# Mutational analysis of a minibinder against an AIG2 family protein

The target was an AIG2 family protein from *Paraburkholderia silvatlantica*.

Target sequence: MDSSSEFSYFAYGSNMSVRRLVARLPSARVVTTGFVTGYKLAFDKLSKKDGSGKCDCEHTGNGGDRVYGVIFSVVRGERQALDTFEGAGKGYEPLSVRVETATGGVYALTYVATKKQPGLQPYHWYKQHVLVGAREANLPDDYVRAIEAVVSIDDPDSARTETELRAYSAI

Starting minibinder sequence: QDYSDLSDDEFAELLEERYEKVKEKFEEASKEPDTPANRVKREIYKHAAEMAKDELEAYRRKIRRKRRRRRRQ

Predicted complex (target, then binder):
């Protein structure tokens, strides 16, 4: 396939933050928002890098469960970079999902956790990336409040916290 | 299935390429008329470039430490 063609990517975690995603995938642009039914947002993905909980789109099969997110357009030539940054094969796997949008269903690539553990908590800086993205996308208020209510913890690596949050100093 | 198995050097090159491309996007945005929408666009790419630079430099530091430890083994 033509490497200049584009694909749809559904981000539901820290990659909903446009500046964060563009830093890694310069071709990324917002298309729309939507949700996947039968899934629940969880912070149950074990980060091998730092031991904290990262976002997961957990399949429940319950029609009342939804994960909201952003559909980005990305050029095909950036697919390998996306797989690398998402940790495909290293705790996440790619999945095609049907995203419900205001104009109908759209199939998009997303990533679901394969390395899961109950009881994990995200670091404050990671939760902030998720919240910035959710607020930028104007996701439903009750959904955003549910994310705000997730307990987050201090990262013992304070330099990493400073680096991760630098771009949000005016927030 | 072609999941990423990039070497340390290949991943550093990926980060370098992303940083250079984001800087290019910022330069392009900086040539656009000074409207409120274009200011937002410029700020997004400016912050994205800072994040990309921070990530690249952190990774380079990590790899230098890793290589020093191996040579001292």
């Amino acid at each position: 396939m033509d490497s200049s063609s584009e694909f749809s990517y559904f981000a539901y975690g820290s990659n909903m933050s446009v500046r964060r995603l563009v830093a890694r995938l310069p071709s990324a642009r917002v298309v729309t928002t939507g949700f996947v039914t039968g899934y629940k947002l969880a912070f149950d993905k074990l980060s091998k890098k730092d031991g904290s909980g990262k976002c997961d789109c957990e399949h429940t099969g319950n029609g009342g469960d939804r994960v909201y997110g952003v559909i980005f357009s990305v050029v095909r030539g950036e697919r390998q970079a996306l797989d690398t940054f998402e940790g495909a094969g290293k705790g996440y796997e790619p999945l095609s999902v049907r995203v419900e949008t205001a104009t109908g269903g759209v199939y998009a690539l997303t990533y679901v956790a394969t390395k899961k553990q109950p009881g994990l908590q995200p670091y404050h800086w990671y939760k902030q990336h998720v919240l910035v993205g959710a607020r930028e996308a104007n996701l439903p208020d009750d959904y955003v409040r549910a994310i705000e209510a997730v307990v987050s913890i201090d990262d013992p690596d304070s330099a990493r916290t400073e680096t991760e949050l630098r771009a949000y100093s005016a927030i | 299935q072609d999941y990423s198995d990039l070497s340390d050097d290949e991943f550093a090159e990926l980060l370098e390429e992303r940083y250079e491309k984001v800087k290019e996007k910022f330069e392009e945005a900086s040539k656009e008329p000074d409207t409120p929408a274009n200011r937002v666009k410029r700020e997004i790419y400016k912050h994205a470039a800072e994040m990309a630079k921070d990530e690249l430099e952190a990774y380079r530091r990590k790899i230098r430490r890793k290589r020093r430890r191996r040579r001292r083994q």

All structures and outcomes described here were predicted computationally, and none was tested by experiment.

## 1. Candidate K21L

K21L rendered the binder stickier toward the target in the predictions. This position in the first helix lay against target P26 both before and after the mutation. Leucine probably made a better partner for the nonpolar proline ring than charged lysine, although binder R18 lost contact with that ring and binder L14 with target A81. The candidate became the parent sequence.

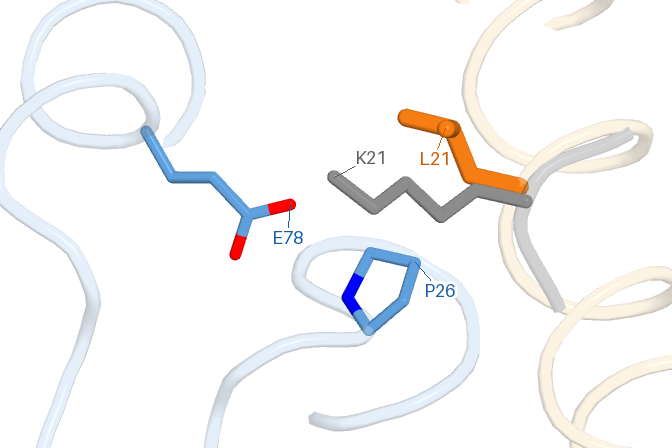
K21L is shown with target P26 and E78, with the old side chain in gray, the new one in orange and target residues in blue. In every panel, a dashed line is a polar contact in that particular model; a bond that most other predictions lack is treated as absent in the text.

## 2. Candidate V22I

The neighboring mutation, V22I, was predicted to hurt binding severely. Valine had rested on target P26, and isoleucine kept that contact while also reaching target V22. The extra bulk may have been awkward to accommodate, but the contacts did not explain so large a loss. Valine was retained.

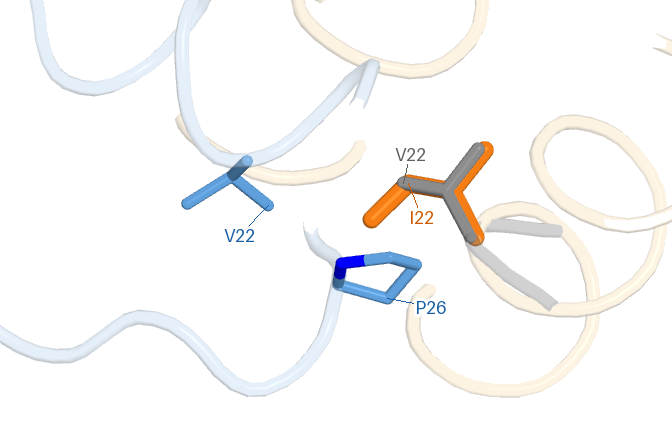
V22I is shown with target V22 and P26.

## 3. Candidate R61Y

For R61Y, the computed verdict on binding was a large loss. The arginine, in the second helix, had only grazed target T163, and tyrosine made no stable contact. The binder shifted, its F11 leaving target T84 and its N-terminus finding new partners. Why so peripheral a position mattered was unclear, and the mutation was discarded.

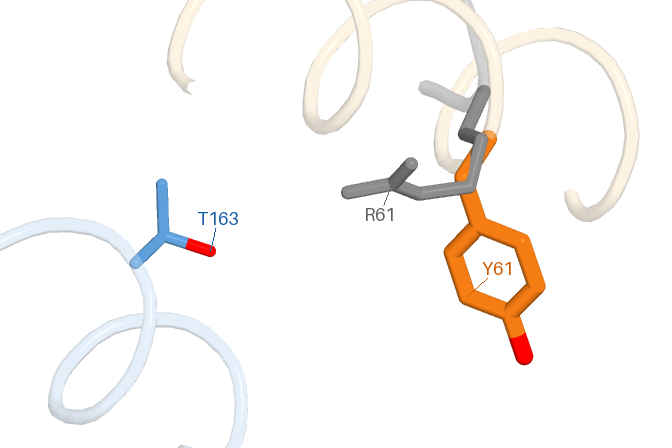
R61Y is shown with target T163.

## 4. Candidate L21N

Benchmarked against the parent sequence, L21N ranked far lower for predicted binding. Asparagine still touched target P26, but binder V22 no longer did, and new N-terminal contacts with target K45, K48 and K49 did not compensate. Leucine had now outperformed both lysine and asparagine, suggesting a preference for a nonpolar side chain here, and it was kept.

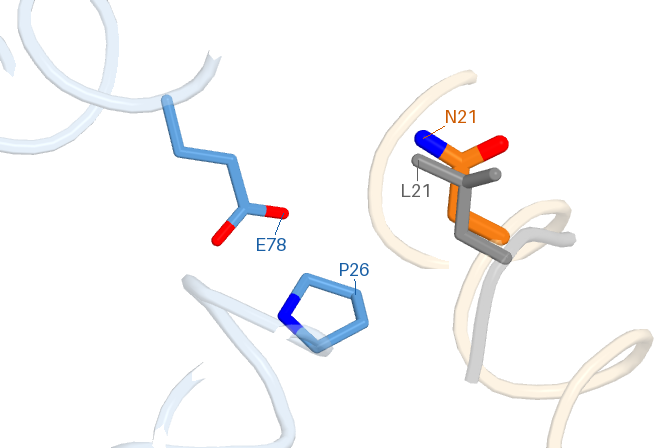
L21N is shown with target P26 and E78.

## 5. Candidate D54E

D54E was predicted to make the binder bind much worse. Both acids formed a salt bridge from the second helix to target R166, but with glutamate the binder moved, and its A48 and A52 separated from target R19 and A23, respectively. The longer side chain may have preserved the ion pair at the expense of helix packing. Aspartate stayed.

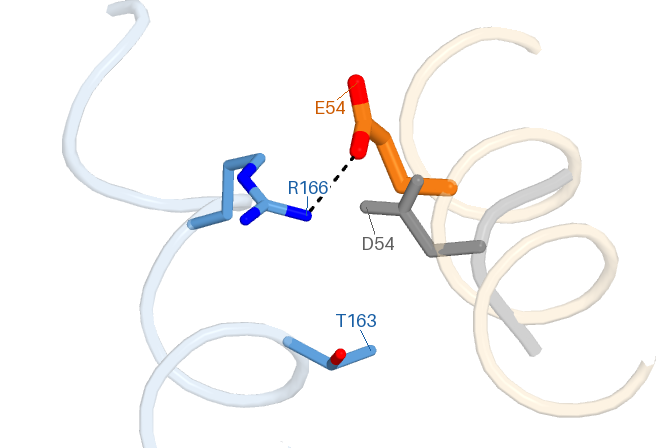
D54E is shown with target T163 and R166.

## 6. Candidate R18E

In mutant R18E, predicted target binding was greatly diminished. From the first helix, arginine had formed a salt bridge with target E78 and lain against target R24 and F85. With glutamate, no reliable bound arrangement emerged. Charge reversal plausibly turned attraction to E78 into repulsion, and the parent sequence was unchanged.

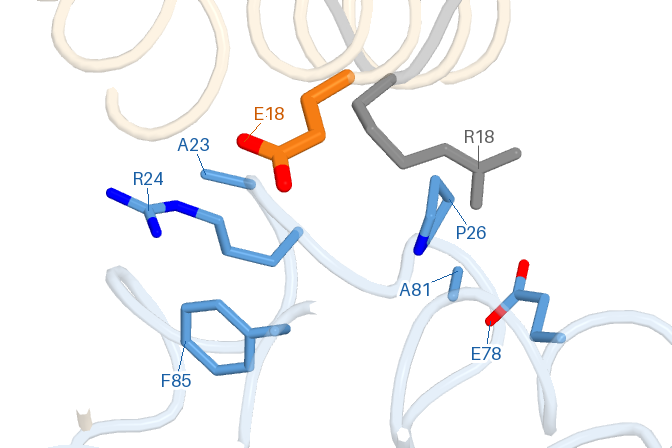
R18E is shown with target A23, R24, P26, E78, A81 and F85.

## 7. Candidate Y3W, F11Q, L21S, A52L

Together, Y3W, F11Q, L21S and A52L left the binder far less sticky in the model. The binder repositioned, and residue 3 exchanged target Q80 for a patch including R20, R24 and F85. Glutamine only brushed target F85, where phenylalanine had covered both T84 and F85, while positions 21 and 52 still met target P26 and A23. Losing nonpolar side chains at 11 and 21 may have been costly, but no mutation was isolated, and none was kept.

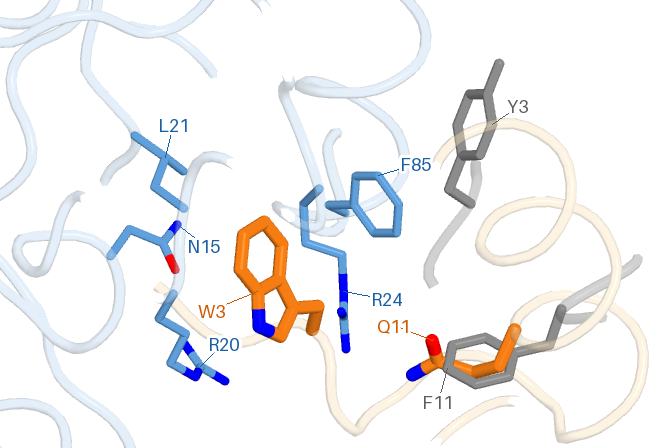
Y3W and F11Q are shown with target N15, R20, L21, R24 and F85, with the old binder superimposed on the new pose.

## 8. Candidate F11V, R18N, L21K, E55D

The combination of F11V, R18N, L21K and E55D was expected to hurt binding badly. No dependable complex was obtained. The original residues had engaged target T84 and F85, E78, P26 and R24, respectively, so both nonpolar contacts and salt bridges were disturbed at once. The loss could not be assigned to one mutation, and the set was rejected.

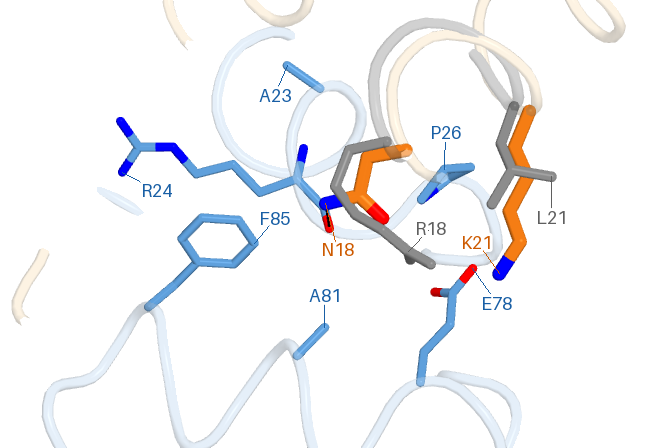
R18N and L21K are shown with target A23, R24, P26, E78, A81 and F85.

## 9. Candidate Y3G

The predicted effect of Y3G on binding was a gain. Tyrosine, in the N-terminal loop, had leaned on target Q80, whereas glycine formed backbone-to-backbone hydrogen bonds with target F85 and E86. The binder shifted, and its Q1 touched target A11 and hydrogen-bonded to Y9 and the Y12 backbone. Glycine's small size and flexibility probably let the loop settle closer, outweighing contacts lost with target T84 and A23. This became the parent sequence.

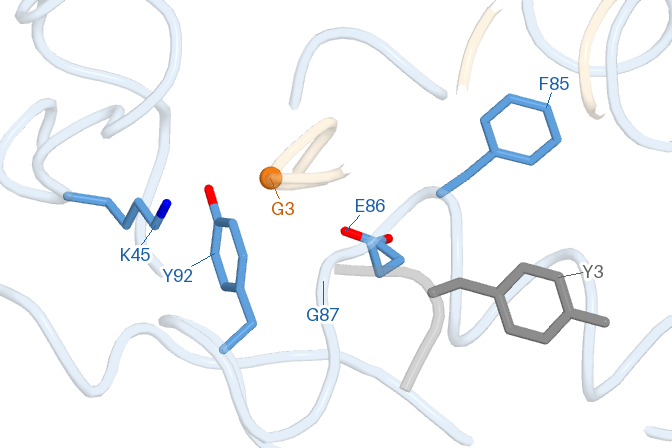
Y3G is shown with target K45, F85, E86, G87 and Y92, with the old binder superimposed on the new pose.

## 10. Candidate S4V

Compared with the new parent sequence, S4V ranked lower for predicted binding. Serine had rested against target F85 and shared a backbone hydrogen bond with it, whereas valine merely skimmed target K90. Binder Q1 also lost target Y9, A11 and Y12, suggesting that the loop had come loose in this sequence context. Serine was retained.

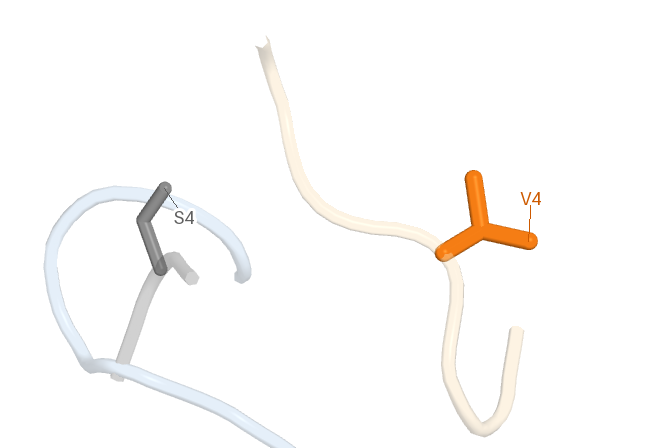
S4V is shown with the old binder superimposed on the new pose and no target residue near enough to be drawn.

## 11. Candidate S4T

With S4T, the binder was predicted to bind about as well as before. Threonine preserved serine's interactions with target F85 and added a hydrogen bond to the backbone of target T84. The loop evidently tolerated a branched side chain, but the added bond brought no clear benefit, and the mutation was not adopted.

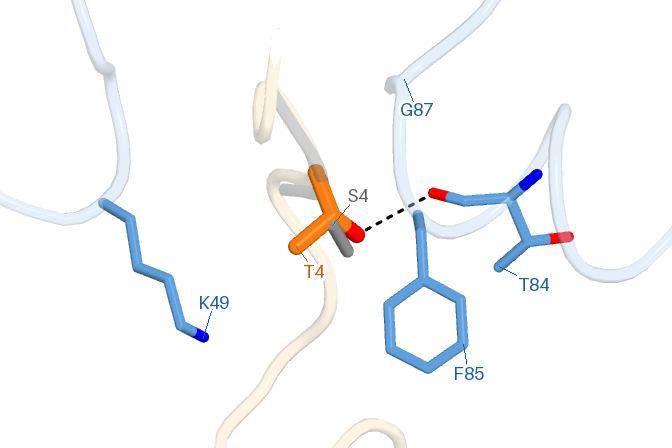
S4T is shown with target K49, T84, F85 and G87.

## 12. Candidate S4V, I44L, H47E, Y59N

In the mutant carrying S4V, I44L, H47E and Y59N, predicted target binding was enhanced. This time valine kept the packing and backbone hydrogen bond with target F85. In the second helix, residue 44 moved from target V22 to V18 and R19, glutamate added a salt bridge to histidine's contact with target R19, and asparagine gave up tyrosine's hydrogen bond to target K49.

The salt bridge was a plausible contributor, but its effect was not isolated. Since S4V alone had been unfavorable, its companions apparently offset or altered its effect. All four entered the parent sequence.

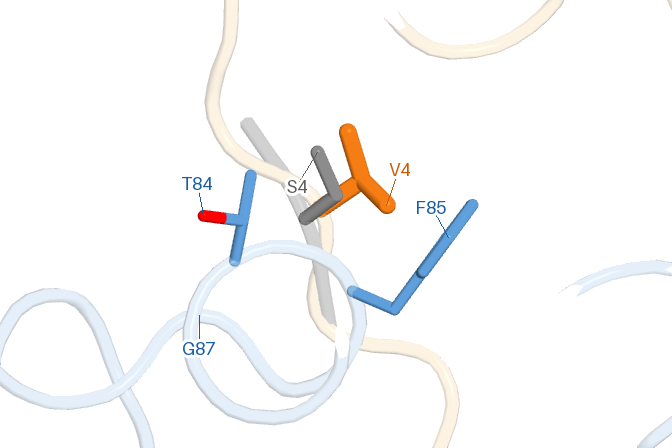
S4V is shown with target T84, F85 and G87.

## 13. Candidate L6H

L6H rendered the modelled binder less sticky toward the target. Histidine kept leucine's contact with target T84 and added a hydrogen bond to target K90. However, binder V4 lost its backbone bond to target F85, and binder Q1 its packing against target N15. The new interaction may have drawn the loop out of position, and leucine was kept.

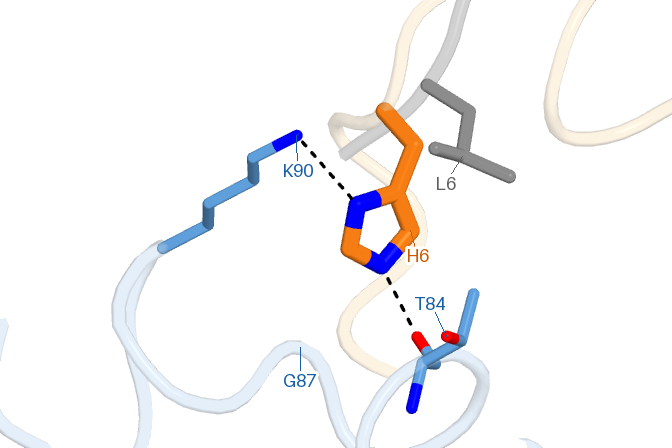
L6H is shown with target T84, G87 and K90.

## 14. Candidate E47D

Turning to E47D, predicted binding was essentially unchanged. Aspartate, like glutamate, lay against target R19 and formed a salt bridge with it. Unlike position 54, this site accepted either length of acid, perhaps because the flexible arginine could adjust. Glutamate remained in the parent sequence.

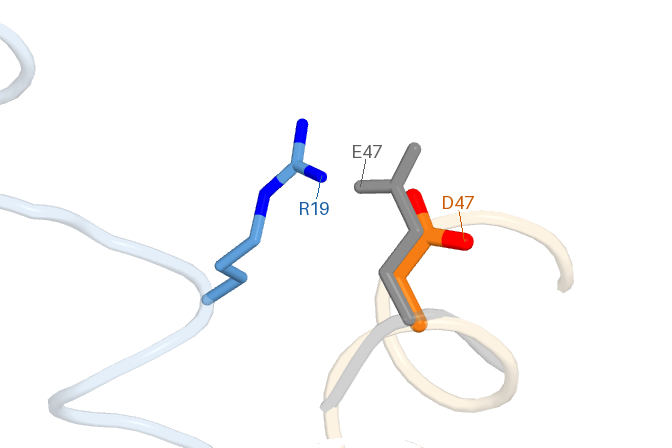
E47D is shown with target R19.

## 15. Candidate D5S

The computed verdict for D5S was no appreciable change in binding. Serine maintained the loop's contact with target K90 but gave up aspartate's salt bridge to target K48. That ion pair therefore seemed to contribute little, as is common where water competes for charges. The mutation was not carried forward.

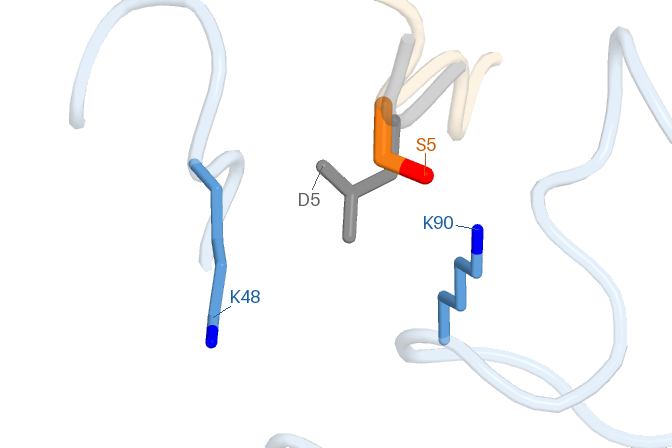
D5S is shown with target K48 and K90.

## 16. Candidate D5N, R18S, A58I, R61Q

Against the parent sequence, the variant with D5N, R18S, A58I and R61Q ranked far lower for predicted binding. Serine hydrogen-bonded to the backbone of target A23 and R24 but lacked arginine's salt bridge to E78 and contact with F85. Asparagine only skirted target K48 and K90, isoleucine touched target T163 as alanine had, and glutamine lost arginine's faint contact there. Earlier single mutations at both 18 and 61 had been damaging, so either could have contributed. The set was discarded.

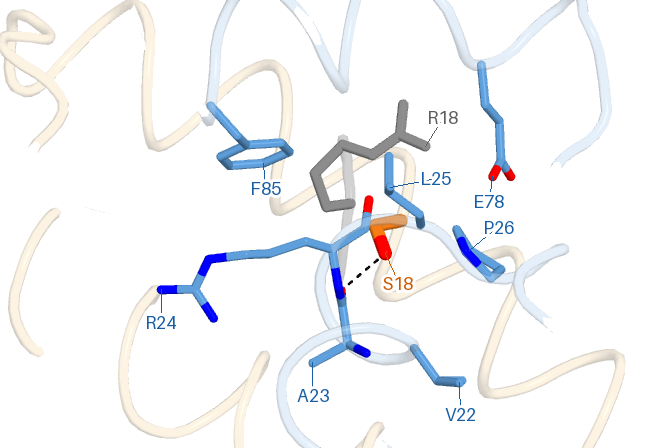
R18S is shown with target V22, A23, R24, L25, P26, E78 and F85.

## 17. Candidate Q1M, L15Y, L21F, L44F

Q1M, L15Y, L21F and L44F together were expected to make the binder bind much worse. The model found no convincing placement. Q1 had held a hydrogen-bond network involving target Y9, Y12, G13, S14, C55, Y92 and Y126, whose side-chain bonds methionine could not reproduce. Aromatic rings in place of the leucines may also have crowded target F85, P26, V18 and R19. These possibilities were not separated, and the parent sequence stood.

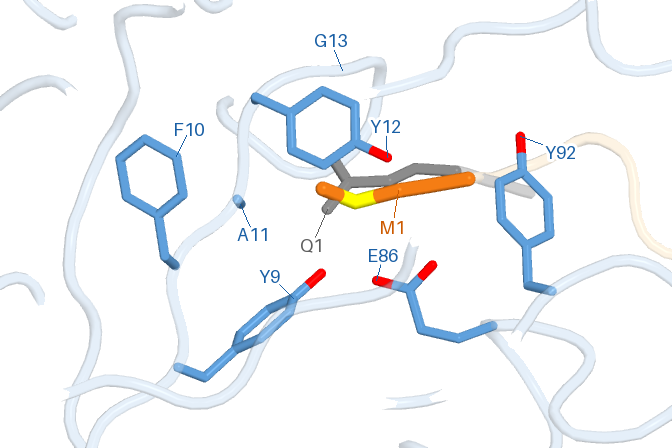
Q1M is shown with target Y9, F10, A11, Y12, G13, E86 and Y92.

## 18. Candidate D5I, L6W, L15F, V22L

In the mutant combining D5I, L6W, L15F and V22L, computed target binding was diminished. Isoleucine lost the salt bridge to target K48, while tryptophan stayed against target T84. In the first helix, phenylalanine engaged target R24 and F85 more fully than leucine had, and residue 22 additionally reached target A23. Binder Q1, however, lost target Y9, A11 and Y12, so added packing apparently failed to offset a loosened N-terminus. No single mutation could be blamed, and none was kept.

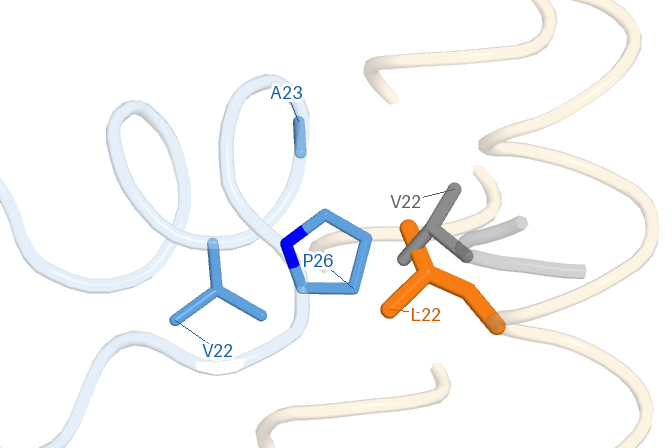
V22L is shown with target V22, A23 and P26.

## What the target wants from a binder

The best design was candidate 12, which differed from the start by Y3G, S4V, K21L, I44L, H47E and Y59N. Its predicted binding ranked far above that of the starting sequence, and its interface was modelled with confidence.

Final sequence: QDGVDLSDDEFAELLEERYELVKEKFEEASKEPDTPANRVKRELYKEAAEMAKDELEANRRKIRRKRRRRRRQ

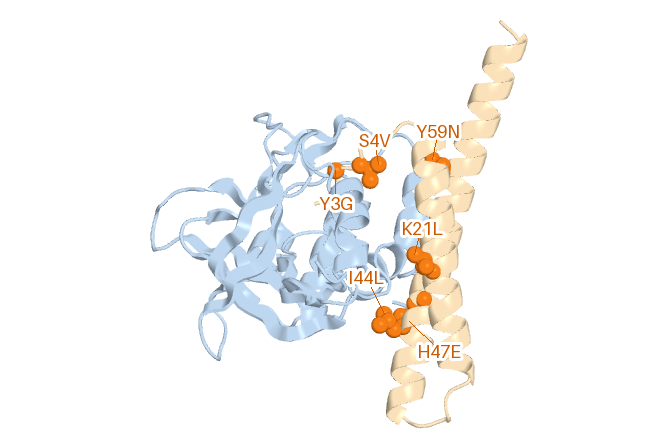
The final complex is shown with the target in pale blue, the binder in pale orange and side chains differing from the start as orange spheres.

The predictions favored a closely fitted N-terminal loop, with binder Q1 hydrogen-bonded around target Y9 and Y12, glycine at position 3, and the backbone of residues 3 and 4 paired with target F85. In the first helix, they favored arginine at 18 facing target E78, leucine at 21 and compact valine at 22 near target P26. Binder F11 and L14 supplied nonpolar cover for target F85.

In the second helix, the preferred design placed acids opposite target arginines: either acid at 47 for R19, aspartate at 54 for R166, and E55 for R24. Binder L44, Y45, A48 and M51 lined the target helix from V18 to A23, although their individual contributions were not tested.

The predictions argued against reversing the charge at binder position 18, placing a polar residue at 21, enlarging 22 or 54, and introducing tyrosine at 61. Additional contacts were a poor guide to predicted binding when they came at the expense of the N-terminal hydrogen bonds or the seating of the helices.